The target is a nitroreductase domain-containing protein from Chloroflexota: MDFFETVRRRQSTRRFSDQLVAHEDILTILEAATLAPSATNEQPWHFIVIRDKELKQGMRDVVKAVLEASISETDNQARRKRLARMRFYSTHFAAAPVAIAVLARPWAGGGYGSHPDSTSHDLALQSVAMAVAQLLLAATALGYSSCFASAPAEFAREELEALIGVEPPWFLVGTISLGMAIKQHQERAPRKAIEEVCTFIG

The starting binder is a nanobody, numbered sequentially along its chain: QLQLVESGGGLVQAGGSLRLSCTASGSAELSGWFRQGPGKEREFVAVIRRDGEKAYYVDSVKGRFTISRDNAKNTLYLQMNSLKSEDTAVYYCAAFDSNDDAVAYWGKGTRVTVSS

The two are predicted to dock like this:
Amino acid sequence: MDFFETVRRRQSTRRFSDQLVAHEDILTILEAATLAPSATNEQPWHFIVIRDKELKQGMRDVVKAVLEASISETDNQARRKRLARMRFYSTHFAAAPVAIAVLARPWAGGGYGSHPDSTSHDLALQSVAMAVAQLLLAATALGYSSCFASAPAEFAREELEALIGVEPPWFLVGTISLGMAIKQHQERAPRKAIEEVCTFIG
Amino acid sequence: QLQLVESGGGLVQAGGSLRLSCTASGSAELSGWFRQGPGKEREFVAVIRRDGEKAYYVDSVKGRFTISRDNAKNTLYLQMNSLKSEDTAVYYCAAFDSNDDAVAYWGKGTRVTVSS
């Protein structure tokens, strides 16, 4: 698939058919992710590929429990409604044929500039985000659909890390759902015009 | 070949205590307890880090249940105090094995019945 066509087609897909993702295709997609740039070439990412249905269900059960506790504890109705919508967005990875737990580690060199501790964390997240973007594009180029979700980690990072054996300095950034979409050719969300997001100087 | 064996379930009156254990044969890391009550979906109960230093609980059992592990014996424990009728369930331990593929193993379960 042409690169610019891939960029135009890539969108977040959260509902998948039962069609399997070939192991060879998973390796091709991950290879593309590992070719992403990173601060000082530290490559501060790790990907746990989860095809096992029971493990995905265990992770879903953990996220669900934490989210329901958050919903029960809030007395703000607007916040409760926002959290209730997250029931699907924080757990849809479990229904995908493949879920990928995305991990990062802080930059081992301690960071740059005036704020080395926060810079080390920011550089790791920026580097991992570029790898994830390449992963999602590679999936699209091979005819798969995908979605990156930070919500599982936002709600249940420590619980999920304990469940799947993630130990410091690594931490869970989010999950990627991967498979074949149930619905083809969905209209993509609107994009801001270039003039709204670009300034030319000189 | 991984085998998970739960034990310690039984019949107990409300307010009572039970101690569940789960022993794994093999190299998998025991991580948590889940339960399934009559006519209900399976739910998360507790999970503990591999080093045993920090544990996480579903709200309904906080302060009453304590998860712990003995890595030398490859054994996971759940101490259940102040039991309530709503704690009645089959309790399952879970292990995660990441050596080759990310795979979860579930025990066969041990039944806990809390009578009022």

All structures and binding effects described here are computed predictions, and none has been measured.

The first candidate changes G to K at binder position 52, where the glycine has no stable contact with the target. Predicted affinity is essentially unchanged, and the starting design remains the incumbent, the best so far. The lysine finds no partner either. Elsewhere, binder R49 engages target E161, A162 and V166, with no evident net benefit.

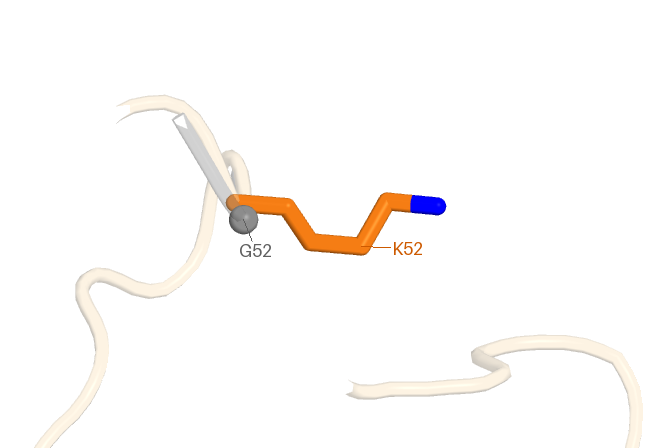
G to K at position 52, with the old side chain gray and the new one orange; target residues, blue in close-ups, are too distant to appear. Dashes in these pictures mark polar contacts in a single prediction; only those that persist from model to model count as bonds in the text.

Next comes A to F at position 102, where the alanine grazes target I48, V49, I50, D52 and L55. Predicted affinity decreases. The ring settles against target I48, L55 and I164, and binder R49 engages again, but binder F96 loses target L55. The two phenylalanines may be competing for one hydrophobic patch.

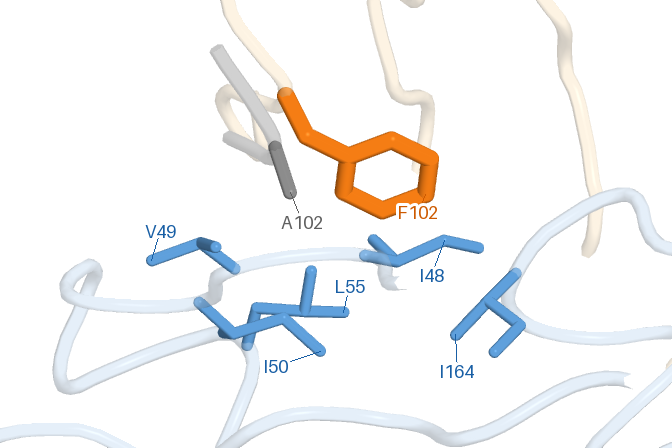
A to F at position 102, with target I48, V49, I50, L55 and I164.

Two mutations arrive together: S to F at position 31 and V to M at position 47. The serine hydrogen-bonds to the backbone of target L163, while the valine rests against target E159, A162 and L163. Predicted affinity decreases sharply, and the binder cannot be placed reliably. Larger side chains may not fit so close to this helix, though either mutation could be responsible.

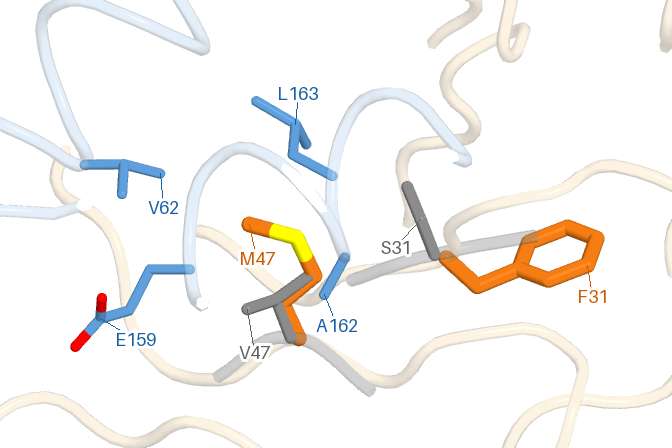
S to F at position 31 and V to M at position 47, overlaid on the incumbent's pose beside target V62, E159, A162 and L163.

Another candidate pairs R to M at position 49 with Y to F at position 56. In the incumbent, the arginine only brushes target A162 and P168, and the tyrosine lies across target E158, E159 and A162. The result is a large decrease in predicted affinity, with no dependable model of the complex. Both mutations remove polar groups near an acidic stretch, which may matter, but their effects cannot be separated.

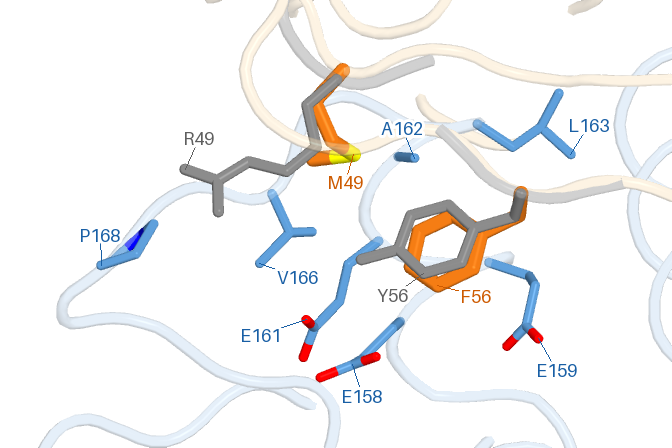
R to M at position 49 and Y to F at position 56, overlaid on the incumbent's pose near target E158, E159, E161 and A162.

At position 96, F to Y adds a hydroxyl to a ring that contacts target L55 and I164. This decreases predicted affinity. The tyrosine leaves L55 and lies against target L163, I164 and G165, while binder R49 gains bonds to target E161 and V166. A plausible reading is that the hydroxyl suits the nonpolar site poorly and shifts the ring.

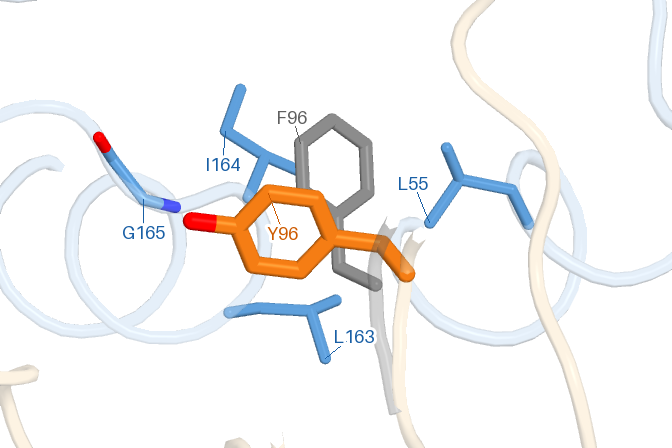
F to Y at position 96, with target L55, L163, I164 and G165.

The mutation I to R at binder position 48 replaces a residue that only skims target A162. Predicted affinity decreases steeply, and no trustworthy binding arrangement emerges. Target contacts do not explain this. The position usually faces into a nanobody's core, so a charge there might disturb the fold.

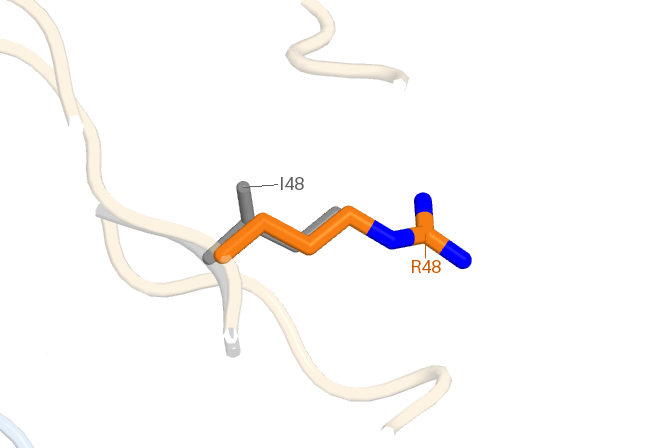
I to R at position 48, with no target residue near enough to draw.

The next candidate combines R to Y at position 49 with Y to S at position 56. The arginine lightly touches target A162 and P168, and the tyrosine covers target E158, E159 and A162. A large decrease in predicted affinity follows, leaving the binder's placement uncertain. Serine probably cannot cover the helix as the ring does, although position 49 may also contribute.

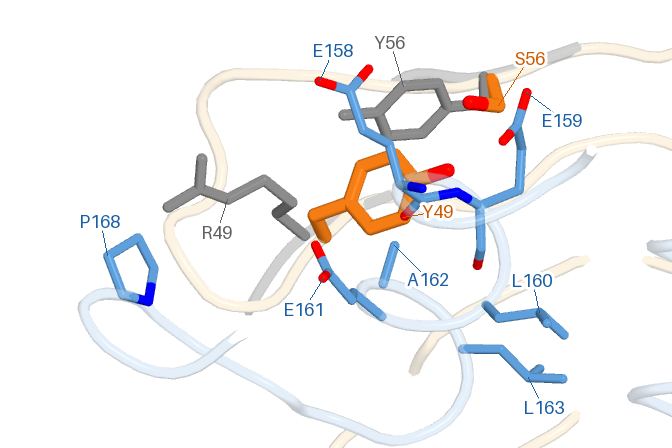
R to Y at position 49 and Y to S at position 56, overlaid on the incumbent's pose near target E158, E159, E161 and A162.

With D to S at position 101, the binder changes a residue that forms a salt bridge with target R51. Predicted affinity increases, and this candidate becomes the incumbent. The serine has no lasting contact, and binder F96 loses target L55. Binder R49 now forms a salt bridge with target E161, rests against A162 and hydrogen-bonds to the V166 backbone. Those contacts also appear in candidates that bring no gain, so they cannot be the whole explanation. Perhaps the aspartate costs more in lost hydration than its salt bridge repays.

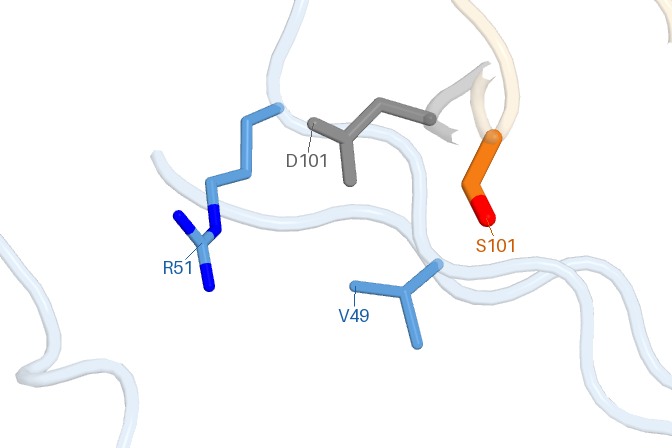
D to S at position 101, with target V49 and R51.

On this background come R to Y at position 49 and A to L at position 102. The arginine holds target E161, A162 and V166, and the alanine now sits against target I50. Predicted affinity decreases greatly, and the complex cannot be modelled with confidence. Losing the salt bridge and crowding position 102 are both plausible causes, the latter echoing the earlier phenylalanine.

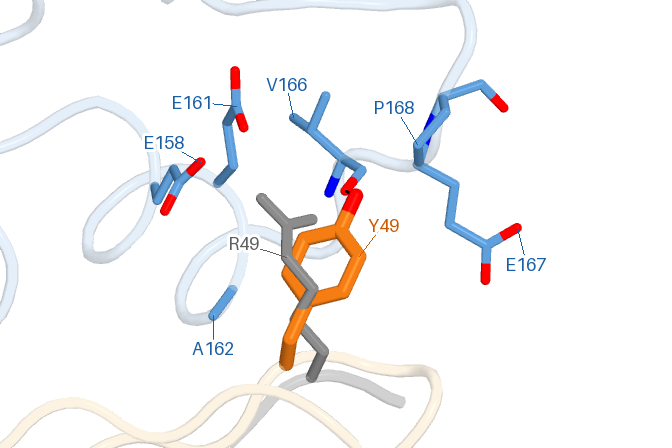
R to Y at position 49, with target residues including E161, A162 and V166.

The same R to Y at position 49 is now joined by S to R at position 31. These alter the arginine bound to target E161 and V166 and the serine bound to the backbone of target L163. Predicted affinity decreases, though less severely. Binder Y49 hydrogen-bonds to target E161 and touches A162, and binder R31 touches target L163. Binder R50 gains a salt bridge to target E167, while binder F96 trades target G165 for L55. These gains apparently cannot replace the original salt bridge and backbone bonds.

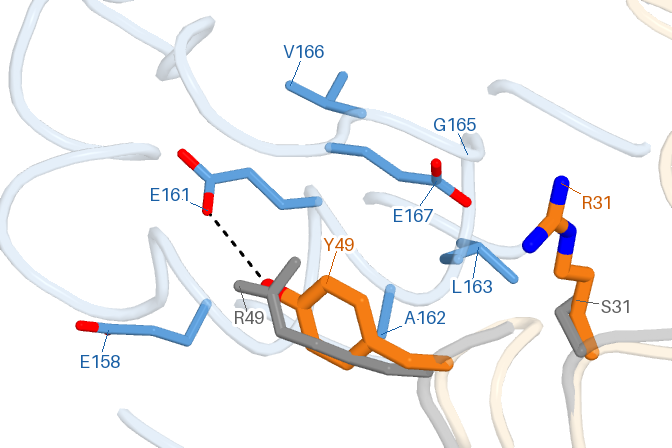
S to R at position 31 and R to Y at position 49, near target E161, A162, L163 and V166.

Another pair is Y to N at position 56 and V to N at position 103. The tyrosine hydrogen-bonds to target E158 and covers E158, E159 and A162, while the valine just reaches target D52. The decrease in predicted affinity is large. Binder N56 retains only target E159, binder N103 still grazes target D52, and binder R49 loses its hold. The missing ring seems the likelier cause, although it is not tested alone.

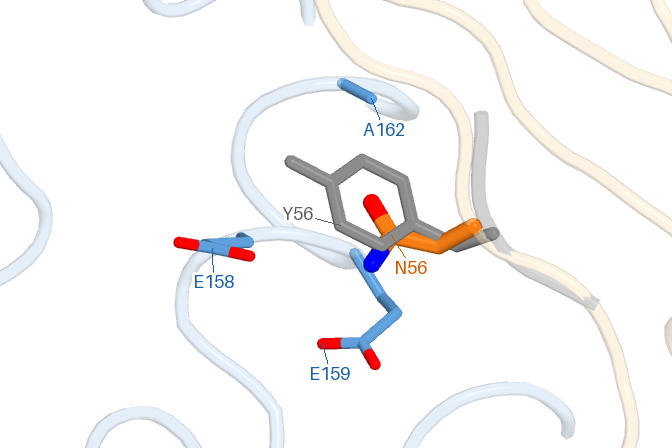
Y to N at position 56, with target E158, E159 and A162.

The following candidate makes E to D at position 29 and E to T at position 53, where neither glutamate touches the target consistently. Predicted affinity increases, and both mutations join S101 in the incumbent. The new residues also lack stable contacts, but binder R50 gains hydrogen bonds to the backbone of target A162 and L163. The effect is presumably indirect, and neither mutation can be credited alone.

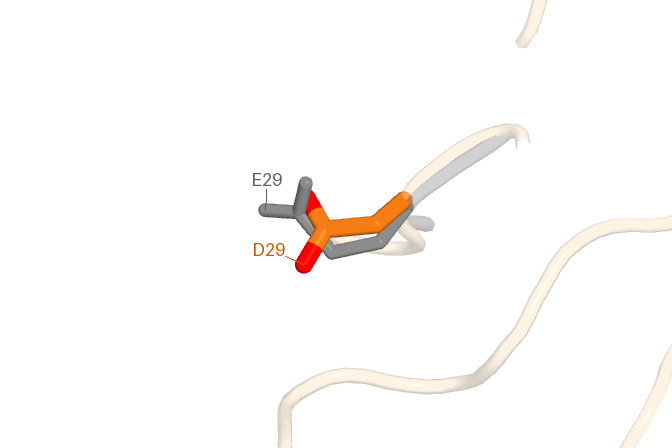
E to D at position 29, with no target residue close enough to show.

Now G to K at position 52 returns, alongside D to N at position 97. Neither original residue has a regular partner on the target. Predicted affinity decreases. The replacements find no partners either, and binder V47 slips away from target E159, a small change that leaves the outcome largely unexplained.

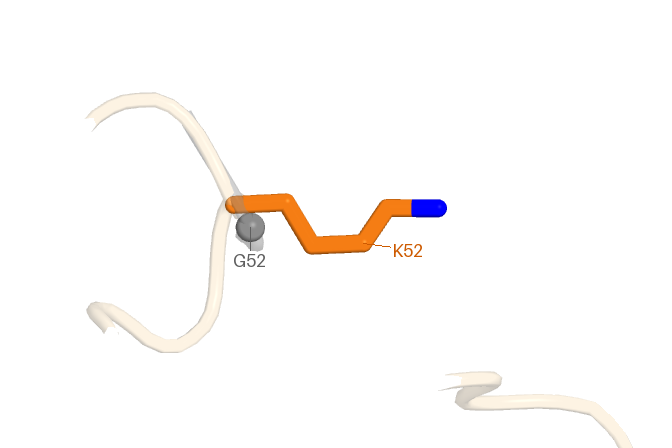
G to K at position 52, with no target residue within drawing distance.

Then Y to D at position 56 is combined with V to N at position 103. The tyrosine lies over target E158, E159 and A162, hydrogen-bonding to E158, and the valine brushes target D52 and L55. Predicted affinity decreases sharply. Binder D56 touches target E159 and places negative charge beside both glutamates, while binder N103 settles against target D52. Binder F44, V47 and R49 lose contact with target D61, L163 and A162, respectively. Repulsion probably compounds the loss of the ring, though N103 may share the blame.

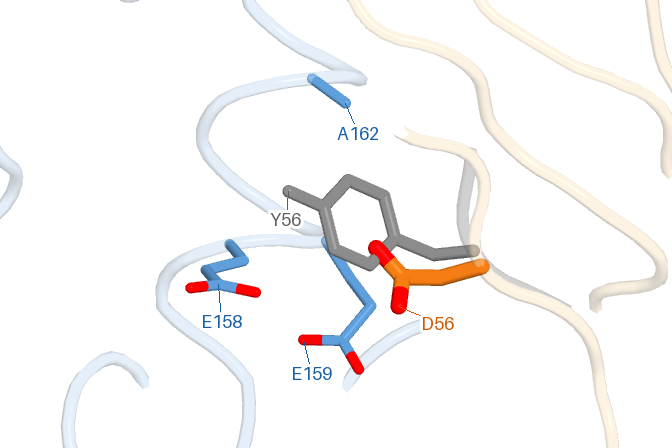
Y to D at position 56, with target E158, E159 and A162.

A further candidate couples D to N at position 97 with D to G at position 100, replacing aspartates that have no persistent target contact. Predicted affinity increases, and the incumbent takes on both. Binder N97 touches target I164 and hydrogen-bonds to its backbone, while binder G100 stays free. Binder F96 gains target G58, and binder V47, R50 and W106 lose target E159, E167 and G58, respectively. Asparagine can donate a hydrogen bond where aspartate cannot, but it makes none when paired with binder K52. The glycine may let the loop bring it into place.

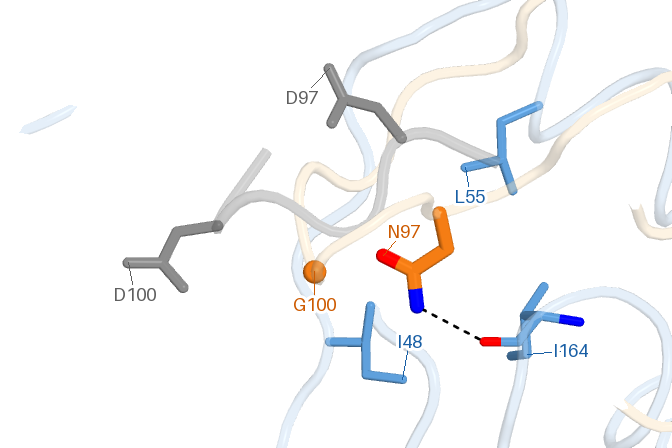
D to N at position 97 and D to G at position 100, with the previous binder overlaid on the new pose beside target I48, L55 and I164.

Two neighbours change next, R to I at position 49 and R to G at position 50. The first arginine holds target E161, A162 and V166, and the second bonds to the backbone of target L163 and touches G165. There is a large decrease in predicted affinity, and no reliable bound structure. Neither replacement can make side-chain hydrogen bonds, which probably loosens this part of the interface.

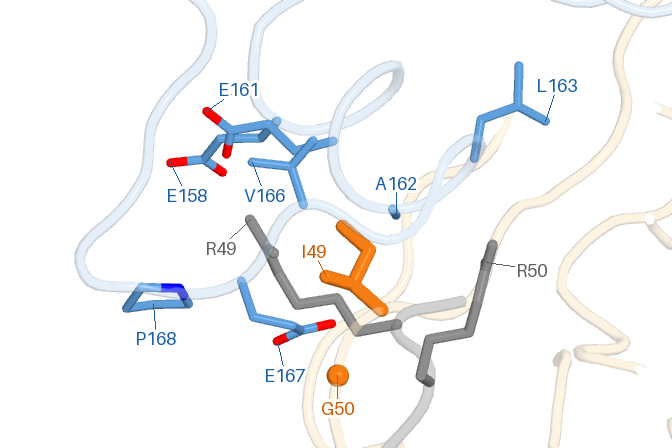
R to I at position 49 and R to G at position 50, overlaid on the incumbent's pose near target E161, A162, L163 and V166.

The best design overall carries E to D at position 29, E to T at position 53, D to N at position 97, D to G at position 100 and D to S at position 101. Its predicted affinity is far above that of the start, and its interface is modelled with confidence. Its sequence is: QLQLVESGGGLVQAGGSLRLSCTASGSADLSGWFRQGPGKEREFVAVIRRDGTKAYYVDSVKGRFTISRDNAKNTLYLQMNSLKSEDTAVYYCAAFNSNGSAVAYWGKGTRVTVSS

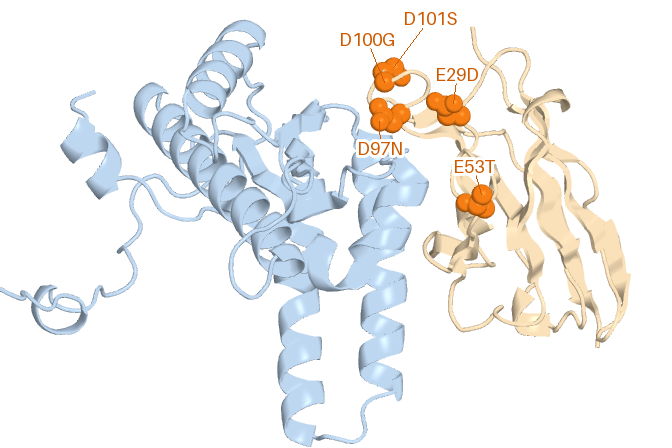
The whole final complex, with the target pale blue, the binder pale orange and side chains that differ from the start as orange spheres.

The predictions favor a binder that fits closely along the target's acidic helix and following loop, from E158 to P168. There, binder R49 and K54 supply positive charge for target E161 and E158, binder Y56 supplies a ring and a hydroxyl, and binder S31, R50 and N97 hydrogen-bond to the target backbone. Compact side chains appear to suit positions 31, 47 and 102, and phenylalanine is preferred to tyrosine at 96. Several of these preferences rest on paired mutations.

On the target helix that includes E54 to A65, the modelled interface uses the binder's aromatic F34, F44 and W106 and salt bridges from its E41 and R42. Nearby, the backbone of binder A104 bonds to target D52. None of these positions is tested by mutation.

The predictions also favor trimming acidic side chains from the binder's loops, a feature of every gain, although a more positive charge does not always help. They argue against charge at position 48, bulk at 102, small or acidic residues at 56, and giving up the arginines at 49 and 50.